# Reading a minibinder's interface with an SgcJ/EcaC family oxidoreductase

The target is an SgcJ/EcaC family oxidoreductase from Gammaproteobacteria.

Target sequence: MEEMHPVEAVIAAADDAINREDIDAVMECYAEHAVLVVRPGMHAVGKGQIRQALMAIAEHFAHTLMVEQLTMEVLDSGNTALVVALTRISAKGMEPVDRKAIYVFERGSNGRWLCTIDNSYGHELLEGVHA

Starting minibinder: MTRPERVREILREAREIDDPLDFAAVVAYFVMLPATAEDPTEEDRRAFAEGKEEMEEIKREFVERKARERAER

All the structures and outcomes here come from computed models of the binding interface, and none has been measured.

## The central stretch of helix 2

What happens when the binder's helix 2 takes D22Y and Y29L together? The variant scores far below its parent, the starting design. In the parent, D22 hydrogen-bonds to the target's Y121, and Y29 rests against the target's M42. The variant gives up a negative charge at one site and an aromatic ring at the other, and it cannot be placed reliably on the target. Either substitution could be responsible.

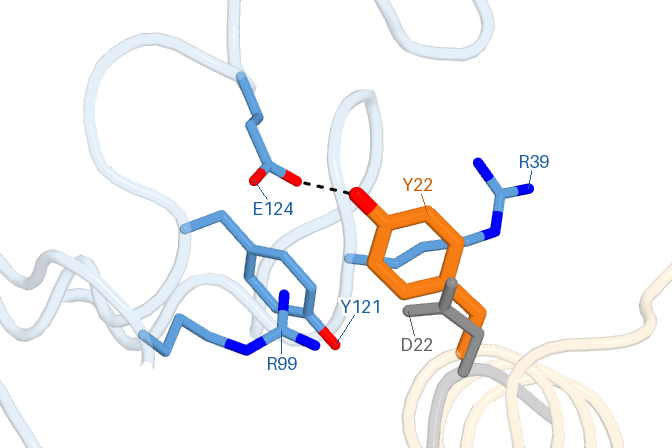
D22Y near the target's R39, R99, Y121 and E124, with the old side chain in gray, the new one in orange and target residues in blue. Throughout, dashed lines are the polar contacts of just the one model drawn; the text follows the consensus of the predictions, so the two can differ.

How does the same helix respond to P20G with A28E? Predicted binding is much weaker. The parent's P20 touches target residues F61 and M94, while A28 lies against the target's A53 and I57. No dependable binding arrangement emerges for the variant. Glycine may loosen the start of the helix, and glutamate may put a charge against a nonpolar patch, but their effects cannot be separated here.

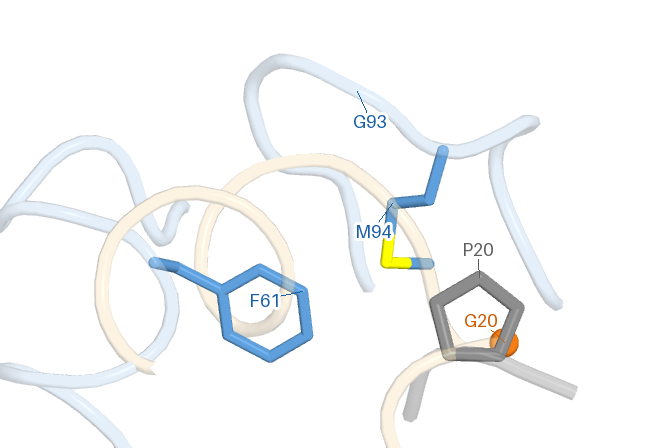
P20G, with the variant laid onto the parent's pose, beside the target's F61, G93 and M94.

What about A28P alone? The modelled interface deteriorates sharply. Proline keeps alanine's contacts with the target's A53 and I57 and even reaches A56, but binder residues P20, V26 and M32 lose touch with the target's F61, M42 and Q52, respectively. Proline cannot donate a backbone hydrogen bond, so in mid-helix it probably distorts the whole binding face.

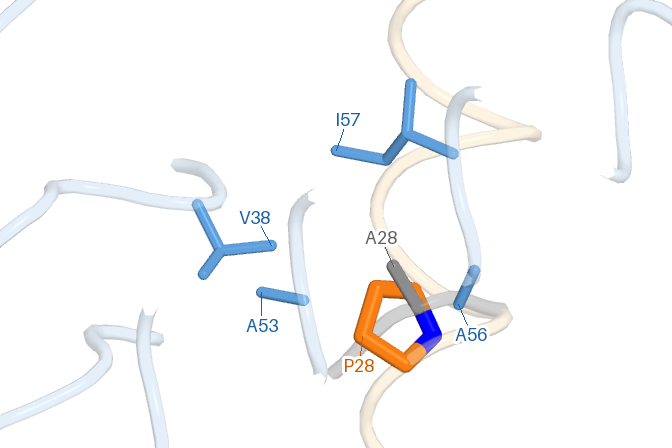
A28P among the target's V38, A53, A56 and I57.

What does Y29L do by itself? This variant is expected to be a far weaker binder than the parent. Leucine still meets the target's M42, as tyrosine does, but the binder's V26 and M32 come away from the target's M42 and Q52. A smaller, branched side chain seems to be a poor substitute for a broad ring here.

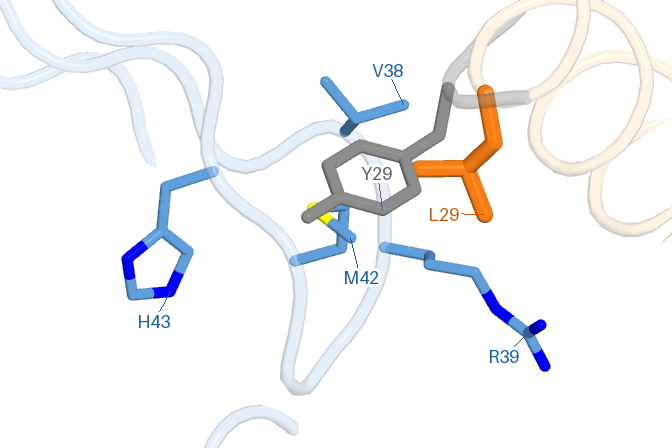
Y29L next to the target's V38, R39, M42 and H43.

And if the substitution is Y29W? It scores about level with the parent, so tyrosine stays. Tryptophan touches the target's H43 as well as M42. Elsewhere, the binder's L21 reaches the target's V97 and D22 forms a salt bridge with the target's R39, while binder residues V26, M32 and T36 give up contacts. Set beside leucine, this suggests that position 29 favors a large aromatic side chain.

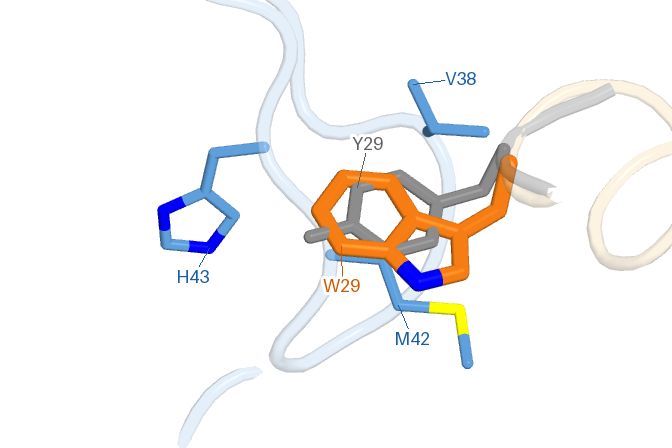
Y29W alongside the target's V38, M42 and H43.

## Helix 1 and the length of helix 2

Does E13Q, in helix 1, change the picture? Predicted binding is essentially unchanged, and the substitution is not kept. The parent's E13 forms a salt bridge with the target's R39, whereas neutral glutamine only grazes R39 and nearby M42. The binder's V26 also loses its contact with that methionine. The salt bridge apparently adds little, as is common when water competes for the charges.

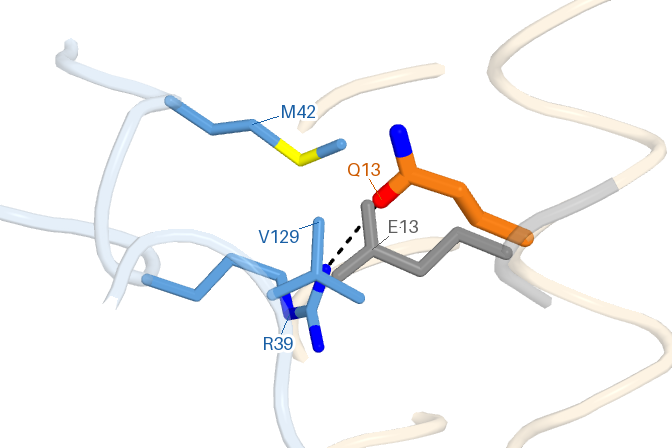
E13Q with the target's R39, M42 and V129.

Back in helix 2, what comes of A24F? The variant scores far below the parent. Alanine fits against the target's H60 and F61, but phenylalanine retains only H60. The neighboring binder residues P20, F23 and A25 also lose their contacts with the target's F61, H60 and R39, respectively. The ring is probably too bulky for this spot and props the helix away from the surface.

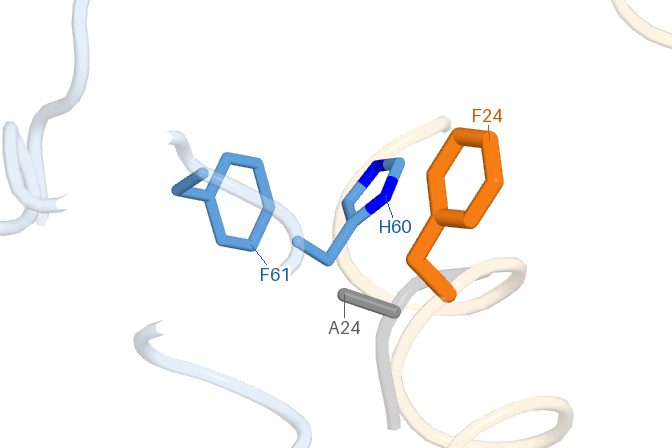
A24F beside the target's H60 and F61.

How do V26M and M32R, farther along the helix, fare together? Predicted binding is weaker. M26 keeps valine's contacts with the target's R39 and M42. R32 keeps methionine's contacts with the target's A44, Q49 and Q52, adding a hydrogen bond to Q49. The binder's D22 gains a salt bridge to the target's R39, while T36 parts from the target's Q49. These contacts do not readily explain the decline, and neither substitution is tested alone.

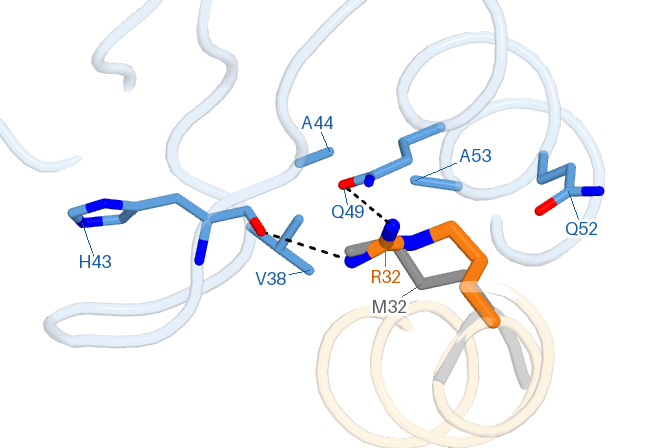
M32R near target residues that include A44, Q49, Q52 and A53.

What if one helix 2 side chain shrinks and another grows, with F23A and A28I? The modelled interface deteriorates greatly, leaving the binder's position uncertain. F23A removes the ring that lies against the target's H60, and A28I puts a branched side chain where a methyl group meets the target's A53 and I57. Lost contact, crowding or both could account for the result.

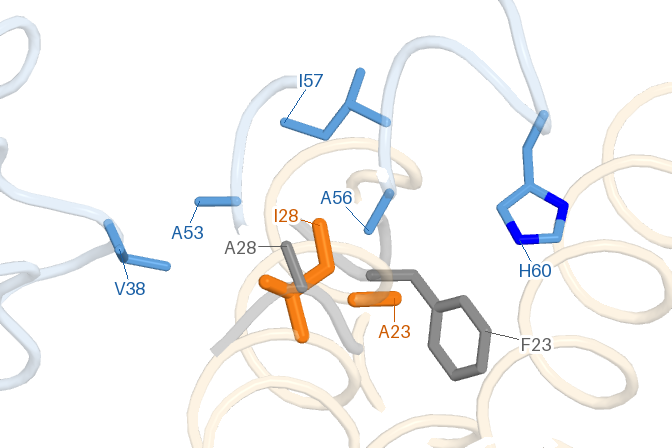
A28I and F23A with the target's V38, A53, A56, I57 and H60.

Does L21I, a swap between isomers early in helix 2, make a difference? The variant is expected to be a weaker binder. Leucine nestles among the target's F61, I89 and R99, and isoleucine keeps those partners while adding M94, so the contacts alone offer no explanation. One possibility is that branching closer to the backbone suits the helix less well.

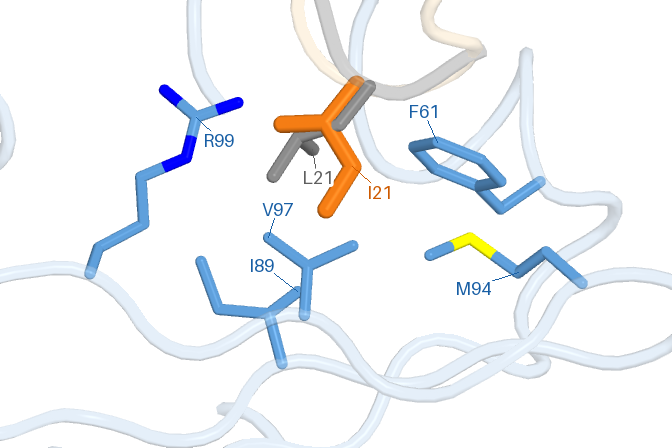
L21I among the target's F61, I89, M94, V97 and R99.

What follows from E13Y in helix 1 with A25I in helix 2? Predicted binding is far weaker, and the model finds no trustworthy placement for the binder. Tyrosine cannot form E13's salt bridge with the target's R39, and isoleucine needs more room than A25 occupies against the target's V38 and R39. Since E13Q removes the charge at little cost, added bulk at one or both sites is the likelier problem.

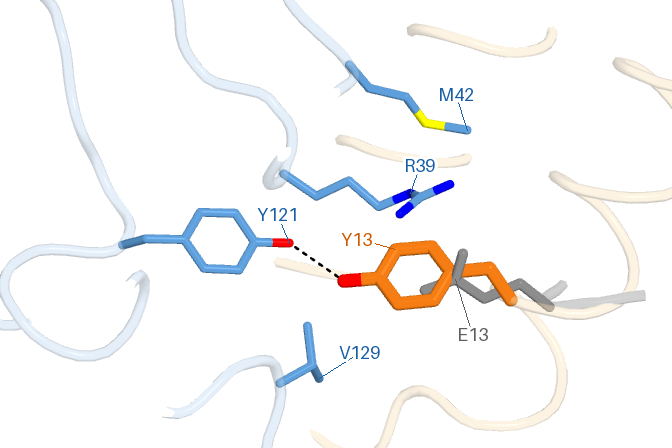
E13Y near the target's R39, M42, Y121 and V129.

## Around the first turn of helix 2

What does P20E do at the start of helix 2? The modelled interface improves, and this variant becomes the parent. Proline touches the target's F61 and M94, whereas glutamate keeps F61, leaves M94 and hydrogen-bonds to the target's H60. Binder residues L21, A28 and Y29 also pick up contacts with the target's V97, A56 and V38, respectively. The gain may come from the new bond, or from the helix settling differently without proline.

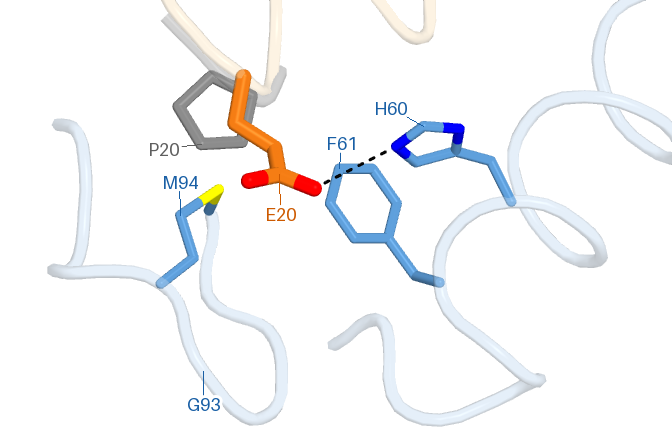
P20E beside the target's H60, F61, G93 and M94.

From there, how does E20M fare together with V63Y in helix 3? Predicted binding is stronger, and both substitutions pass into the new parent. Position 20 trades its contacts with the target's H60 and F61 for a nonpolar one with M94. Where V63 has no lasting contact, Y63 leans against the target's H60 and hydrogen-bonds to it. The binder's L21 and V27 also reach the target's M94 and H60, respectively, although A28 loses the target's A53. Bringing helix 3 into the interface plausibly helps, but this variant cannot divide the credit.

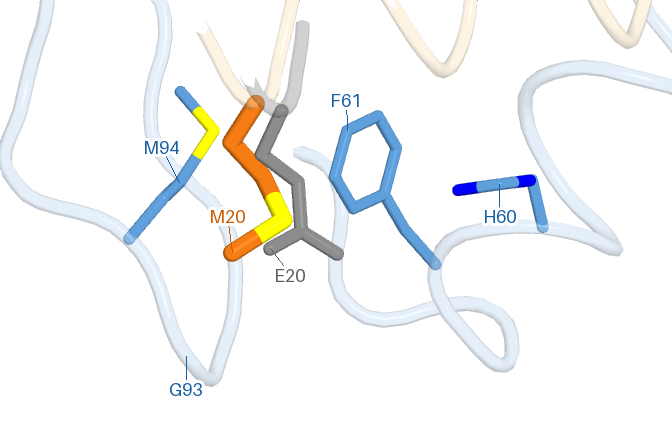
E20M with the target's H60, F61, G93 and M94.

What if M20E restores the glutamate while E72A alters the binder's tail? The variant scores about the same as the parent, which is retained. Both methionine and glutamate touch the target's M94 here, and position 72 has no persistent target contact either way. This hints that Y63 matters more than M20 in the previous gain, though E72A keeps the comparison from being exact.

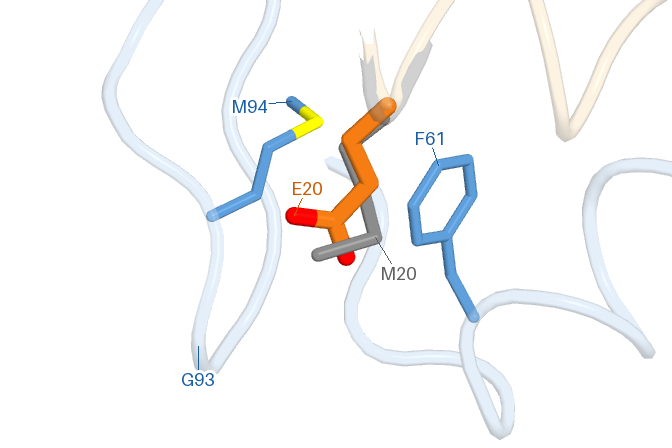
M20E near the target's F61, G93 and M94.

## The flanking helices and the central face

What is the effect of reversing a charge in helix 1 with R6E? The variant scores below the parent. R6 hydrogen-bonds to the backbone of the target's G41, while glutamate finds no stable partner. The binder's D22 also loses its links to the target's R99 and Y121, and V26 leaves the target's M42, although A28 regains the target's A53. Arginine's long, hydrogen-bond-donating side chain may help hold this side of the binder in place.

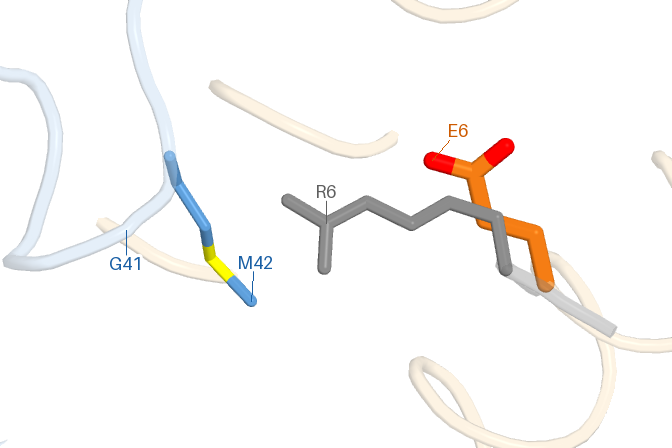
R6E beside the target's G41 and M42.

How does the middle of helix 2 take A24S with A28Y? Predicted binding is much weaker, with no reliable model of the complex. In this parent, A24 sits against the target's H60 and F61, and A28 against its A56 and I57. Serine brings a hydroxyl to one close contact and tyrosine a large ring to the other. Either could disturb the fit.

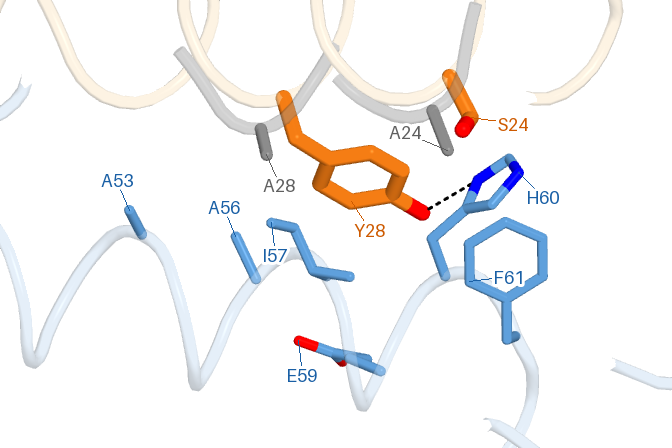
A28Y and A24S with the target's A53, A56, I57, E59, H60 and F61.

Does E64A in helix 3 shift anything? The modelled interface holds steady, and the parent stays as it is. Although position 64 adjoins the binder's Y63, neither glutamate nor alanine makes sustained contact with the target, which probably explains why the lost charge matters so little.

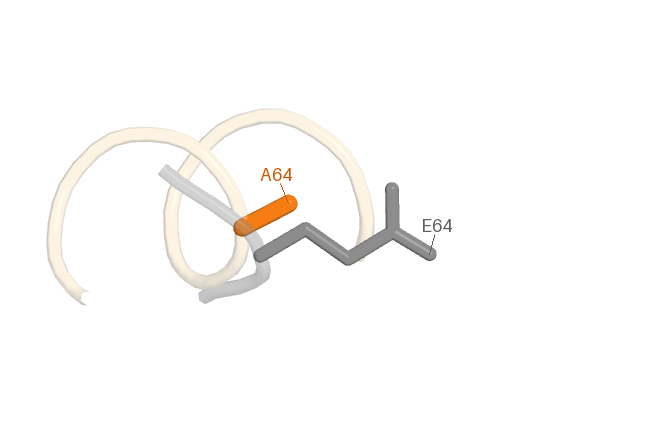
E64A on the binder, with no target residue close enough to be drawn.

What do V27I and Y29N do together in helix 2? This variant is expected to be a much weaker binder. I27 touches the target's H60 just as valine does, but N29 keeps only M42 from tyrosine's target partners V38, M42 and H43. The binder's M20 and A24 gain contacts, yet R6 loses its bond to the target's G41, and D22 its salt bridges to the target's R39 and R99. Loss of the ring is the likelier cause, given Y29L, though V27I may contribute.

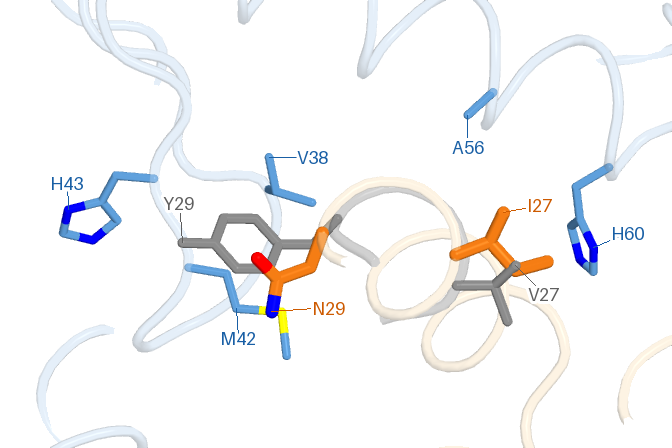
Y29N and V27I near the target's V38, M42, H43, A56 and H60.

## The interface as a whole

The best design carries P20M and V63Y relative to the start. It scores above the starting design, and its interface is predicted with confidence.

Final sequence: MTRPERVREILREAREIDDMLDFAAVVAYFVMLPATAEDPTEEDRRAFAEGKEEMEEIKREFYERKARERAER

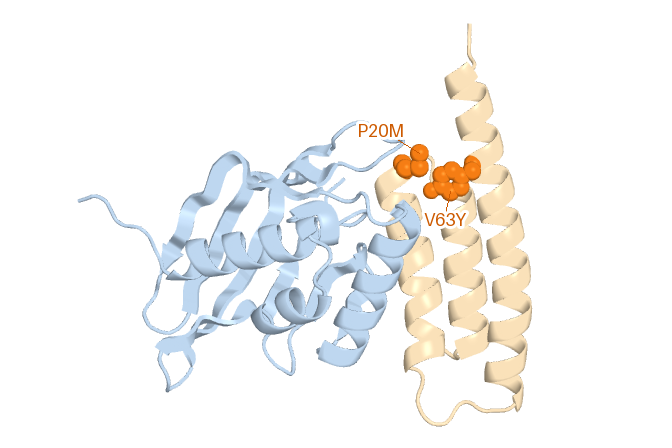
The final complex, with the target in pale blue, the binder in pale orange and the side chains changed by P20M and V63Y as orange spheres.

The predictions favor a binder that lays helix 2 closely against this target, with small side chains at A24, A25 and A28. Every variant that alters one of these alanines scores far below its parent, although only A24F and A28P are tested alone. Around them, the models prefer leucine to isoleucine at position 21, by the target's F61 and I89, and a large aromatic ring at position 29, by the target's M42 and H43.

At the edges, the favored designs have methionine or glutamate at position 20, a tyrosine at 63 that reaches the target's H60, and an arginine at 6 that bonds to the target's G41 backbone. The binder's D22 pairs with the target's R39, R99 and Y121, so an acidic residue looks suitable there, though its contribution is never isolated. The charges at binder positions 13, 64 and 72 appear to matter little. Above all, the predictions favor keeping proline out of the middle of helix 2, keeping bulk away from its close-fitting alanines, and preserving the ring at position 29.